A lone arginine, projecting from a helix beside loops rich in aspartate and glutamate, marks this site on a bacterial protein annotated as glutathione S-transferase. The binder is a 126-residue nanobody. Every structure and binding outcome here is computed, and none is measured.

Target sequence: MTAPFILHIVPRSAWETAQSAGSYRGDTLDTEGFIHCSTVAQVLGPANIRFHGQQDLLLLRIDAGKVRSEIIYEDCYDSGDVFPHIYGLLNLDAVTEVIDFPPNQDGSFSLPSSLRG

Starting nanobody: EVQLVESGGGLVQPGGSLRLSCAASGFKFSKLAMYWVRQAPGKGLEWVATISNDGGNTYYVDSVKGRFTISRDNAKKSLYLQMNSLRAEDTAVYYCARPKFYLGSGPPTNEESLYRGQGTLVTVSS

Computed backbone of the complex, before any changes:
Amino acid sequence: MTAPFILHIVPRSAWETAQSAGSYRGDTLDTEGFIHCSTVAQVLGPANIRFHGQQDLLLLRIDAGKVRSEIIYEDCYDSGDVFPHIYGLLNLDAVTEVIDFPPNQDGSFSLPSSLRG
Amino acid sequence: EVQLVESGGGLVQPGGSLRLSCAASGFKFSKLAMYWVRQAPGKGLEWVATISNDGGNTYYVDSVKGRFTISRDNAKKSLYLQMNSLRAEDTAVYYCARPKFYLGSGPPTNEESLYRGQGTLVTVSS
Repeated sequence: MTAPFILHIVPRSAWETAQSAGSYRGDTLDTEGFIHCSTVAQVLGPANIRFHGQQDLLLLRIDAGKVRSEIIYEDCYDSGDVFPHIYGLLNLDAVTEVIDFPPNQDGSFSLPSSLRG
Repeated sequence: EVQLVESGGGLVQPGGSLRLSCAASGFKFSKLAMYWVRQAPGKGLEWVATISNDGGNTYYVDSVKGRFTISRDNAKKSLYLQMNSLRAEDTAVYYCARPKFYLGSGPPTNEESLYRGQGTLVTVSS
């Protein structure tokens, strides 16, 4: 049985700070009250637009069942798609895999092999 | 449809003040942080200020701290920028902005990742 998971893109330095602090806040927790996440089907669209060509990114694989904060799927953008949002700090033991997420040579992104099933 | 409409720009002398406004529609304004960005002639976008969704936290680029104040009115779906003690280097087109996607962190400076309006020109000149 495959546990449900969600994904979060983070700069390496921000993840390193979270490991020292014992939990992950992200930068939007203070500004919006939640951490933005995506499903595996959702992650490449925003990655290719927001993070095109950006180096030193990580992709966090997060076990939704281990997240202590509430997860709400909602469409804050009126885009027609709902996205998972974590309403609070992310406990680090919910992060089951930390995956290097470098861009392709052309600056786009591909799913890491561990997420292709 | 996301719409952002900026207003309140103009010509002002150094040391003067302007108040910019932004009317927002087509998204859940009160759930999202909002931003002011600016573009000086011949330059890329520069982040200016951020305000949290409830207005309780504000953040500014160092060059405007103490002079600019970002605010919002969620009932009116409006964002504001009070600009005091204006300097020549503040001359730019100012844009009210929100990211198209939030999948990580940082203020939005990539034009392709933003919704923004047409902008409002602020010219600071003697």

Numbering runs sequentially along each chain, without an antibody scheme. Each trial mutates the working design, the best nanobody so far.

## Trial 1

Problem: Tighter or looser binding after G106T in CDR3?

Solution: Far tighter, by prediction. The starting nanobody has no reliable docking position, while this variant has one. Binder T106 makes no lasting target contact, so replacing flexible glycine may help by shaping the loop. G106T enters the working design.

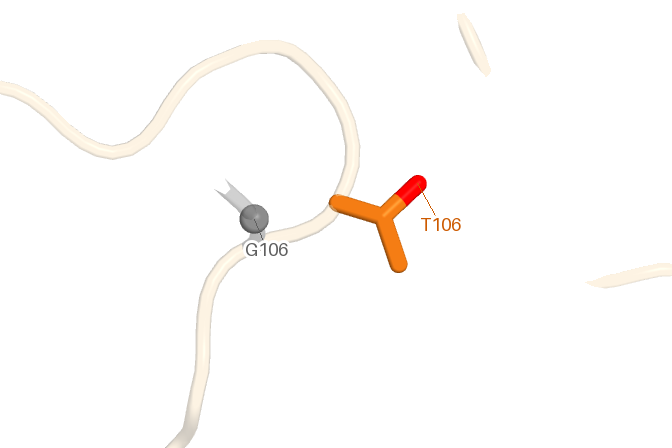
G106T, old side chain gray and new orange; target residues, blue in close-ups, are too distant to appear. These views use one predicted model apiece and draw its polar contacts as dashes; the description keeps to bonds found in a majority of the models.

## Trial 2

Problem: Assume F27W is introduced in CDR1. Is binding predicted to drop?

Solution: No, it is predicted to stay level. Either ring only grazes target D78, and nearby contacts shift without net benefit. The binder keeps F27.

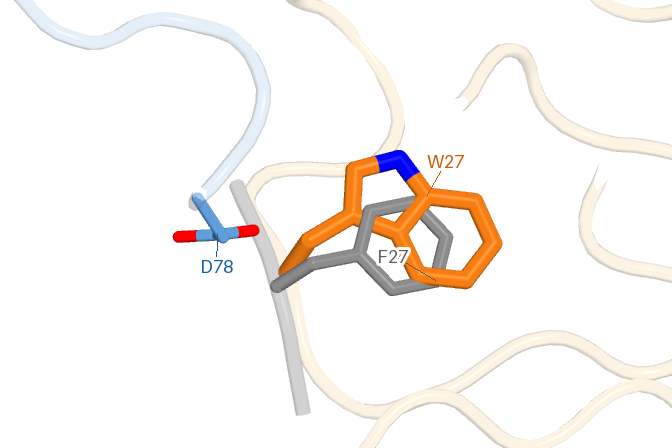
F27W beside target D78.

## Trial 3

Problem: Does L103P in CDR3 cost any binding?

Solution: Yes, predicted binding falls. Leucine's backbone hydrogen bond to target R50 disappears, though binder Y102 picks one up. Proline only brushes target T28, R50 and Y77, and its ring may constrain the loop unfavorably.

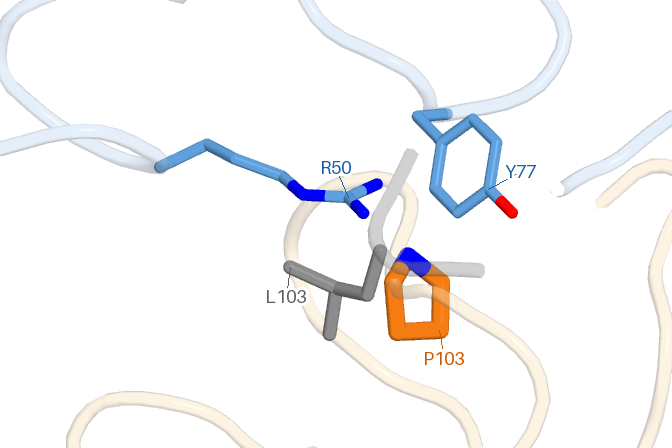
L103P with target R50 and Y77.

## Trial 4

Problem: Does N53S+F101Y hold the target more tightly?

Solution: Seemingly not; its modelled grip stays similar. In CDR2, serine keeps the backbone bond with target T31 but loses target E32. In CDR3, the ring shifts from target H36, P46 and F83 to the helix residues I49 and R50. Neither mutation is kept.

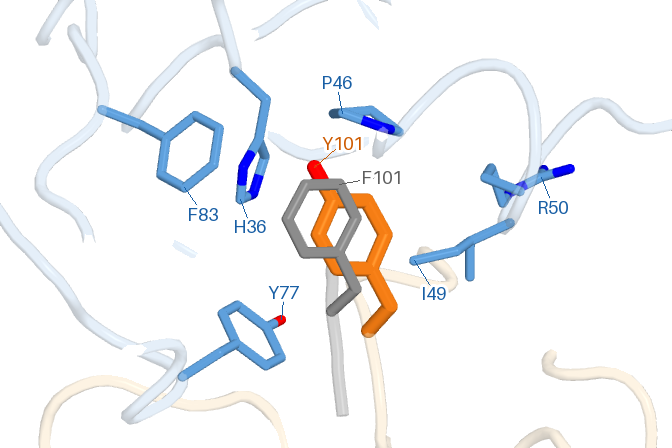
F101Y among target H36, P46, I49, R50 and F83.

## Trial 5

Problem: Tighter or looser after Y59K+Y102R?

Solution: Looser, by prediction. Binder position 59 stops packing against target T31. Binder R102 gains hydrogen bonds to target H8 and I9 and a salt bridge to D27, but gives up packing against target T28, P46, R50 and Y77. The polar gains apparently cannot repay the lost packing, though either mutation could be responsible.

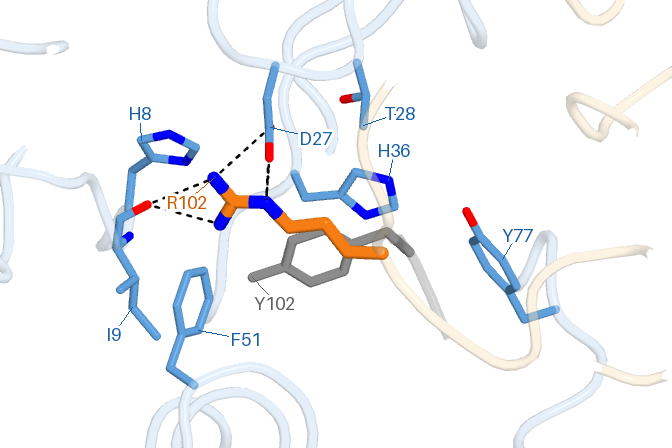
Y102R with target H8, I9, D27, H36 and F51.

## Trial 6

Problem: Assume N57Y+L103Y is introduced. Is binding predicted to drop?

Solution: No, it is predicted to hold. Binder Y57 trades a hydrogen bond for packing at target D30. Binder Y103 loses the backbone bond to target R50, suggesting that proline's earlier penalty involves more than that bond. Neither mutation is kept.

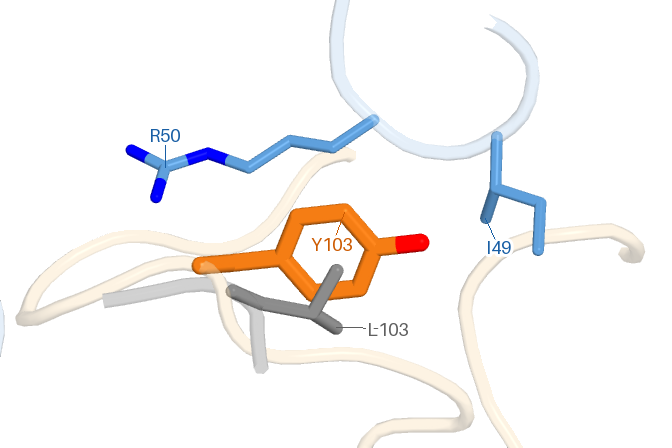
L103Y near target I49 and R50.

## Trial 7

Problem: Does Y102H cost any binding?

Solution: No, predicted binding holds. Histidine still lies against target H36, P46 and Y77, and a new hydrogen bond to H36 may offset its shorter reach. A smaller ring seems sufficient, but the working design retains tyrosine.

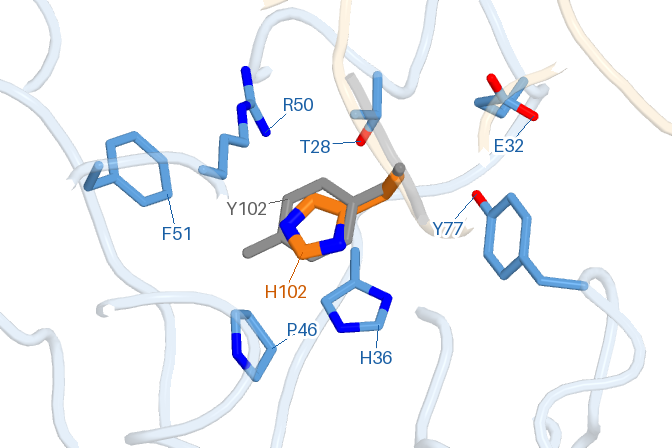
Y102H among target H36, P46, R50 and Y77.

## Trial 8

Problem: Does S52H+N53T hold the target more tightly?

Solution: Seemingly not; its predicted grip loosens greatly, leaving no reliable placement. In the working design, binder S52 rests against target T31, while N53 hydrogen-bonds to the target backbone at T31 and E32. Bulky histidine or branched threonine may disrupt this close fit.

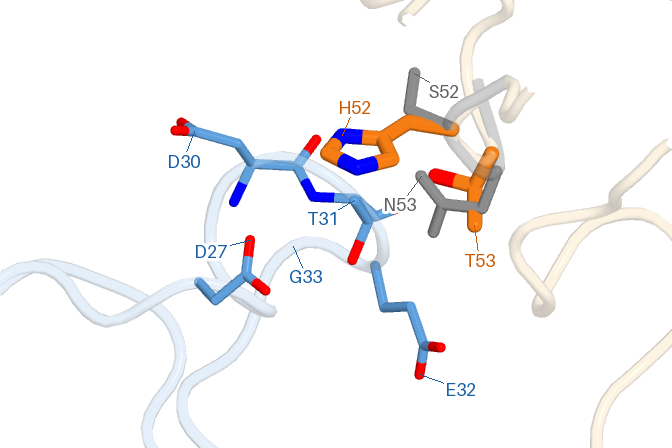
S52H+N53T with target D30, T31 and E32.

## Trial 9

Problem: Tighter or looser after N110D in CDR3?

Solution: Neither, really, in the prediction. Neither side chain steadily touches the target, and a new salt bridge from binder K28 to target D78 brings no clear gain. The binder keeps N110.

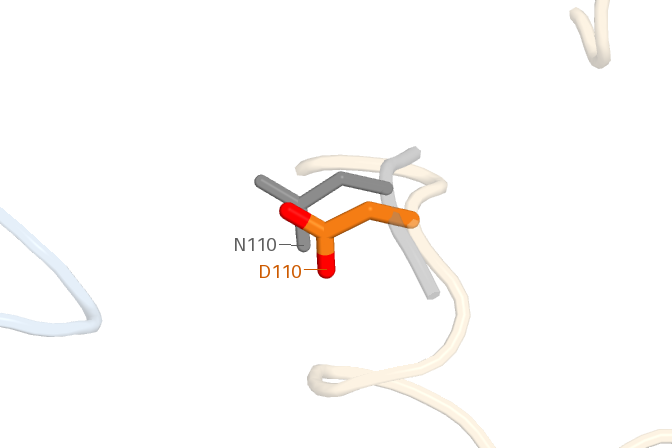
N110D, with no target residue near enough to draw.

## Trial 10

Problem: Assume N53S is introduced alone. Is binding predicted to drop?

Solution: No, it is predicted to stay level. Serine preserves both hydrogen bonds to the target backbone at T31 and E32, so asparagine's extra packing appears dispensable. The working design is unchanged.

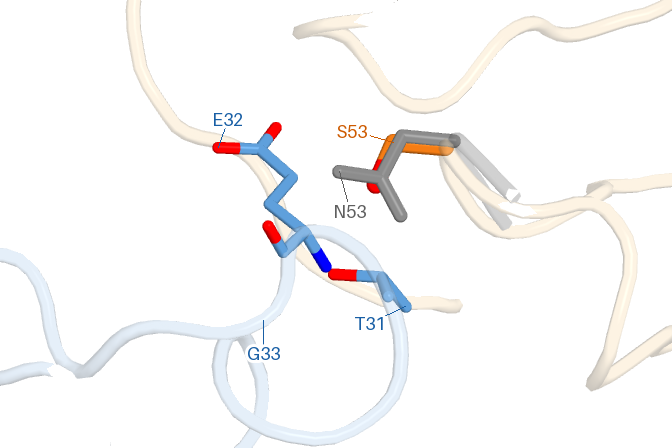
N53S beside target T31, E32 and G33.

## Trial 11

Problem: Does A33E+F101Y cost any binding?

Solution: Yes, the predicted loss is large. Binder E33 hydrogen-bonds to target T31 but brings negative charge to an acidic loop. Binder Y101 leaves target H36, P46 and F83 for I49. Since F101Y is tolerated alongside N53S, suspicion falls on glutamate or the combination.

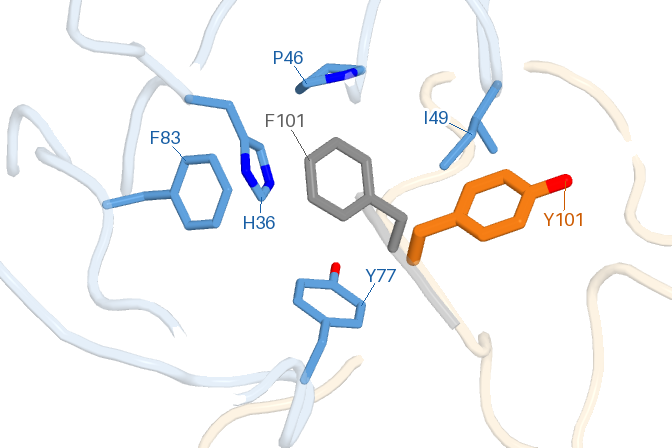
F101Y with target H36, P46, I49 and F83.

## Trial 12

Problem: Does A33E alone hold the target more tightly?

Solution: Seemingly not; its modelled grip loosens. The CDR1 glutamate again bonds to target T31 but sits near target E32, so repulsion or crowding may outweigh that bond. The loss is milder than with F101Y added.

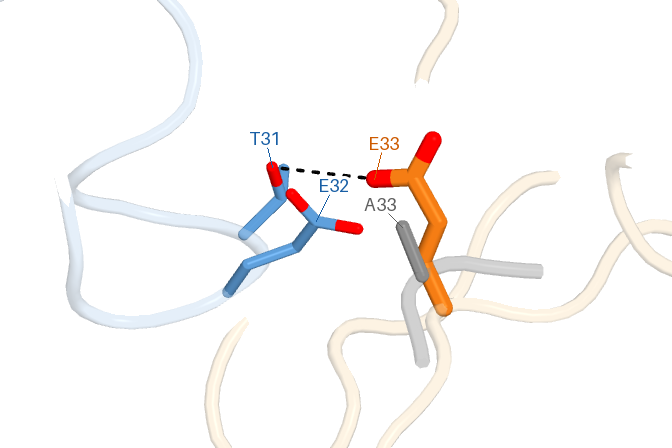
A33E beside target T31 and E32.

## Trial 13

Problem: Tighter or looser after Y102L+G104R?

Solution: Far looser, by prediction, with no dependable docking. Leucine removes the ring lying against target H36, P46 and Y77, while arginine adds bulk and positive charge near target R50. Either could be disruptive.

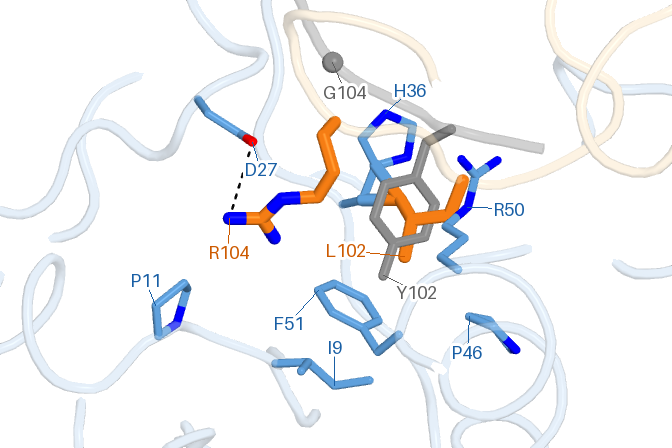
Y102L+G104R with target D27, H36, P46 and R50.

## Trial 14

Problem: Assume L32D is introduced in CDR1. Is binding predicted to drop?

Solution: Yes, it is predicted to drop sharply, and no convincing complex forms. Binder L32 normally rests against target Y77. Aspartate probably sacrifices that hydrophobic contact while bringing charge toward the target's acidic D75 and D78.

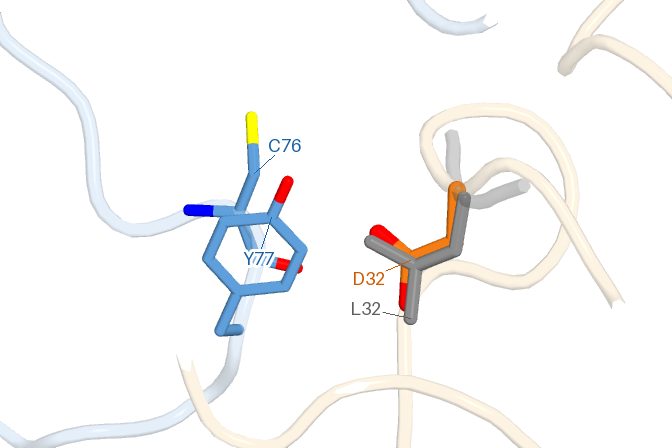
L32D beside target C76 and Y77.

## Trial 15

Problem: Does K31R+F101V cost any binding?

Solution: No, predicted binding improves greatly. Where binder K31 only skims the surface, R31 forms a salt bridge with target E74 and a hydrogen bond to Y87, a pairing suited to arginine's broad charged tip. Binder V101 packs against target I49 and R50 instead of H36, P46 and F83. Binder Y102 also gains target F51, and binder K28 engages target D75 and D78. Neither mutation is tested alone, and both enter the working design.

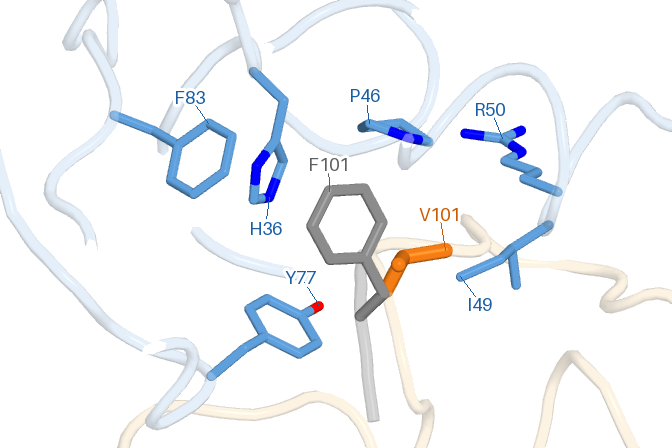
F101V among target H36, P46, I49, R50 and F83.

## Trial 16

Problem: Does A33R hold the target more tightly?

Solution: Seemingly not; its predicted grip loosens greatly. Arginine gains a hydrogen bond to target T31 and a salt bridge to E32, yet CDR3 loses packing against target T28 and a backbone bond to R50. Both charges fare poorly here, so size is the likelier problem.

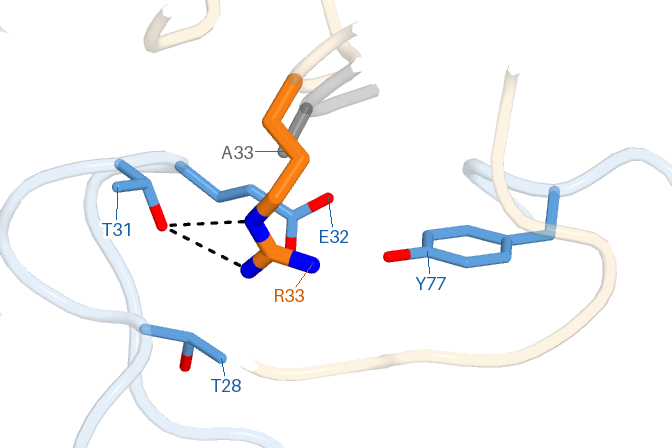
A33R with target T28, T31, E32 and Y77.

## Trial 17

Problem: Tighter or looser after G104F?

Solution: Far looser, by prediction. Phenylalanine adds packing against target P11, D27, R50 and F51, but binder K28 releases target D75 and D78, and binder Y102 leaves target R50. The loop may need glycine's small size or backbone freedom.

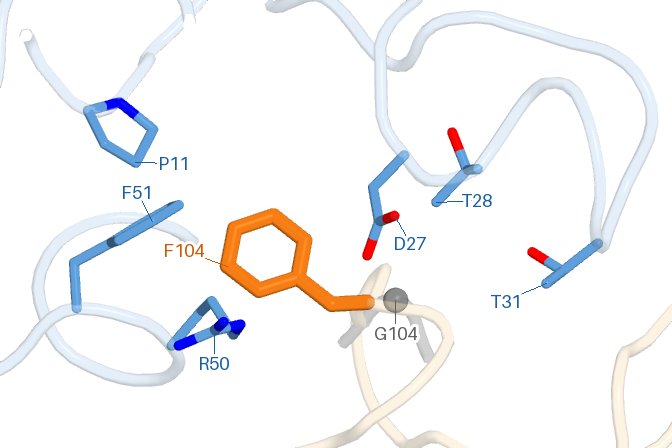
G104F among target P11, D27, R50 and F51.

## Trial 18

Problem: Assume S52Y+G104D is introduced. Is binding predicted to drop?

Solution: Yes, the predicted drop is steep, with no trustworthy placement. Both mutations enlarge small residues near target T31, and aspartate may also repel target D27. Crowding fits the earlier results, though the two effects cannot be separated.

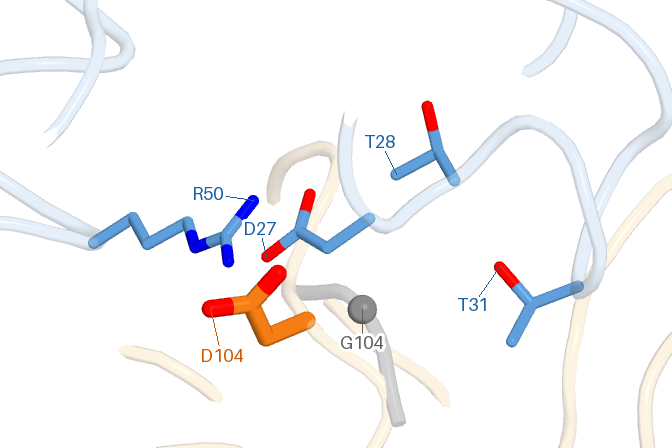
G104D with target D27, T28, T31 and R50.

## What this target wants

The best design is K31R+F101V+G106T, predicted to bind far better than the start.

Final sequence: EVQLVESGGGLVQPGGSLRLSCAASGFKFSRLAMYWVRQAPGKGLEWVATISNDGGNTYYVDSVKGRFTISRDNAKKSLYLQMNSLRAEDTAVYYCARPKVYLGSTPPTNEESLYRGQGTLVTVSS

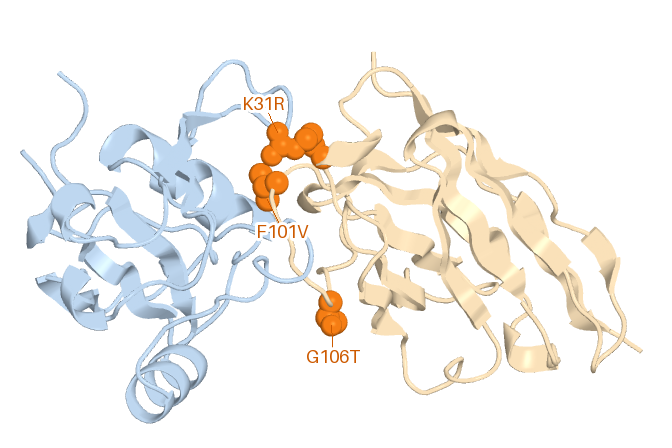
The final complex, target pale blue and binder pale orange, with side chains that differ from the start as orange spheres.

In CDR1, the predictions favor positive side chains facing the target's acids: binder R31 at target E74 and binder K28 at target D78, although the latter bridge alone brings no clear gain. Hydrophobic binder L32 covers target C76 and Y77. In CDR2, they favor a small residue at 52 and asparagine or serine at 53, close against target T31 and E32.

In CDR3, they favor a tyrosine or histidine ring at 102 against target H36, P46 and Y77, glycine at 104, and threonine over glycine at 106. Compact, hydrophobic V101 meets the target helix and is favored in combination with binder R31.

The predictions disfavor aspartate at binder position 32, long charged side chains at 33, proline at 103, and bulk at 104 and probably 52. At 33 and 104, larger residues add contacts yet weaken predicted binding, so both are best kept small.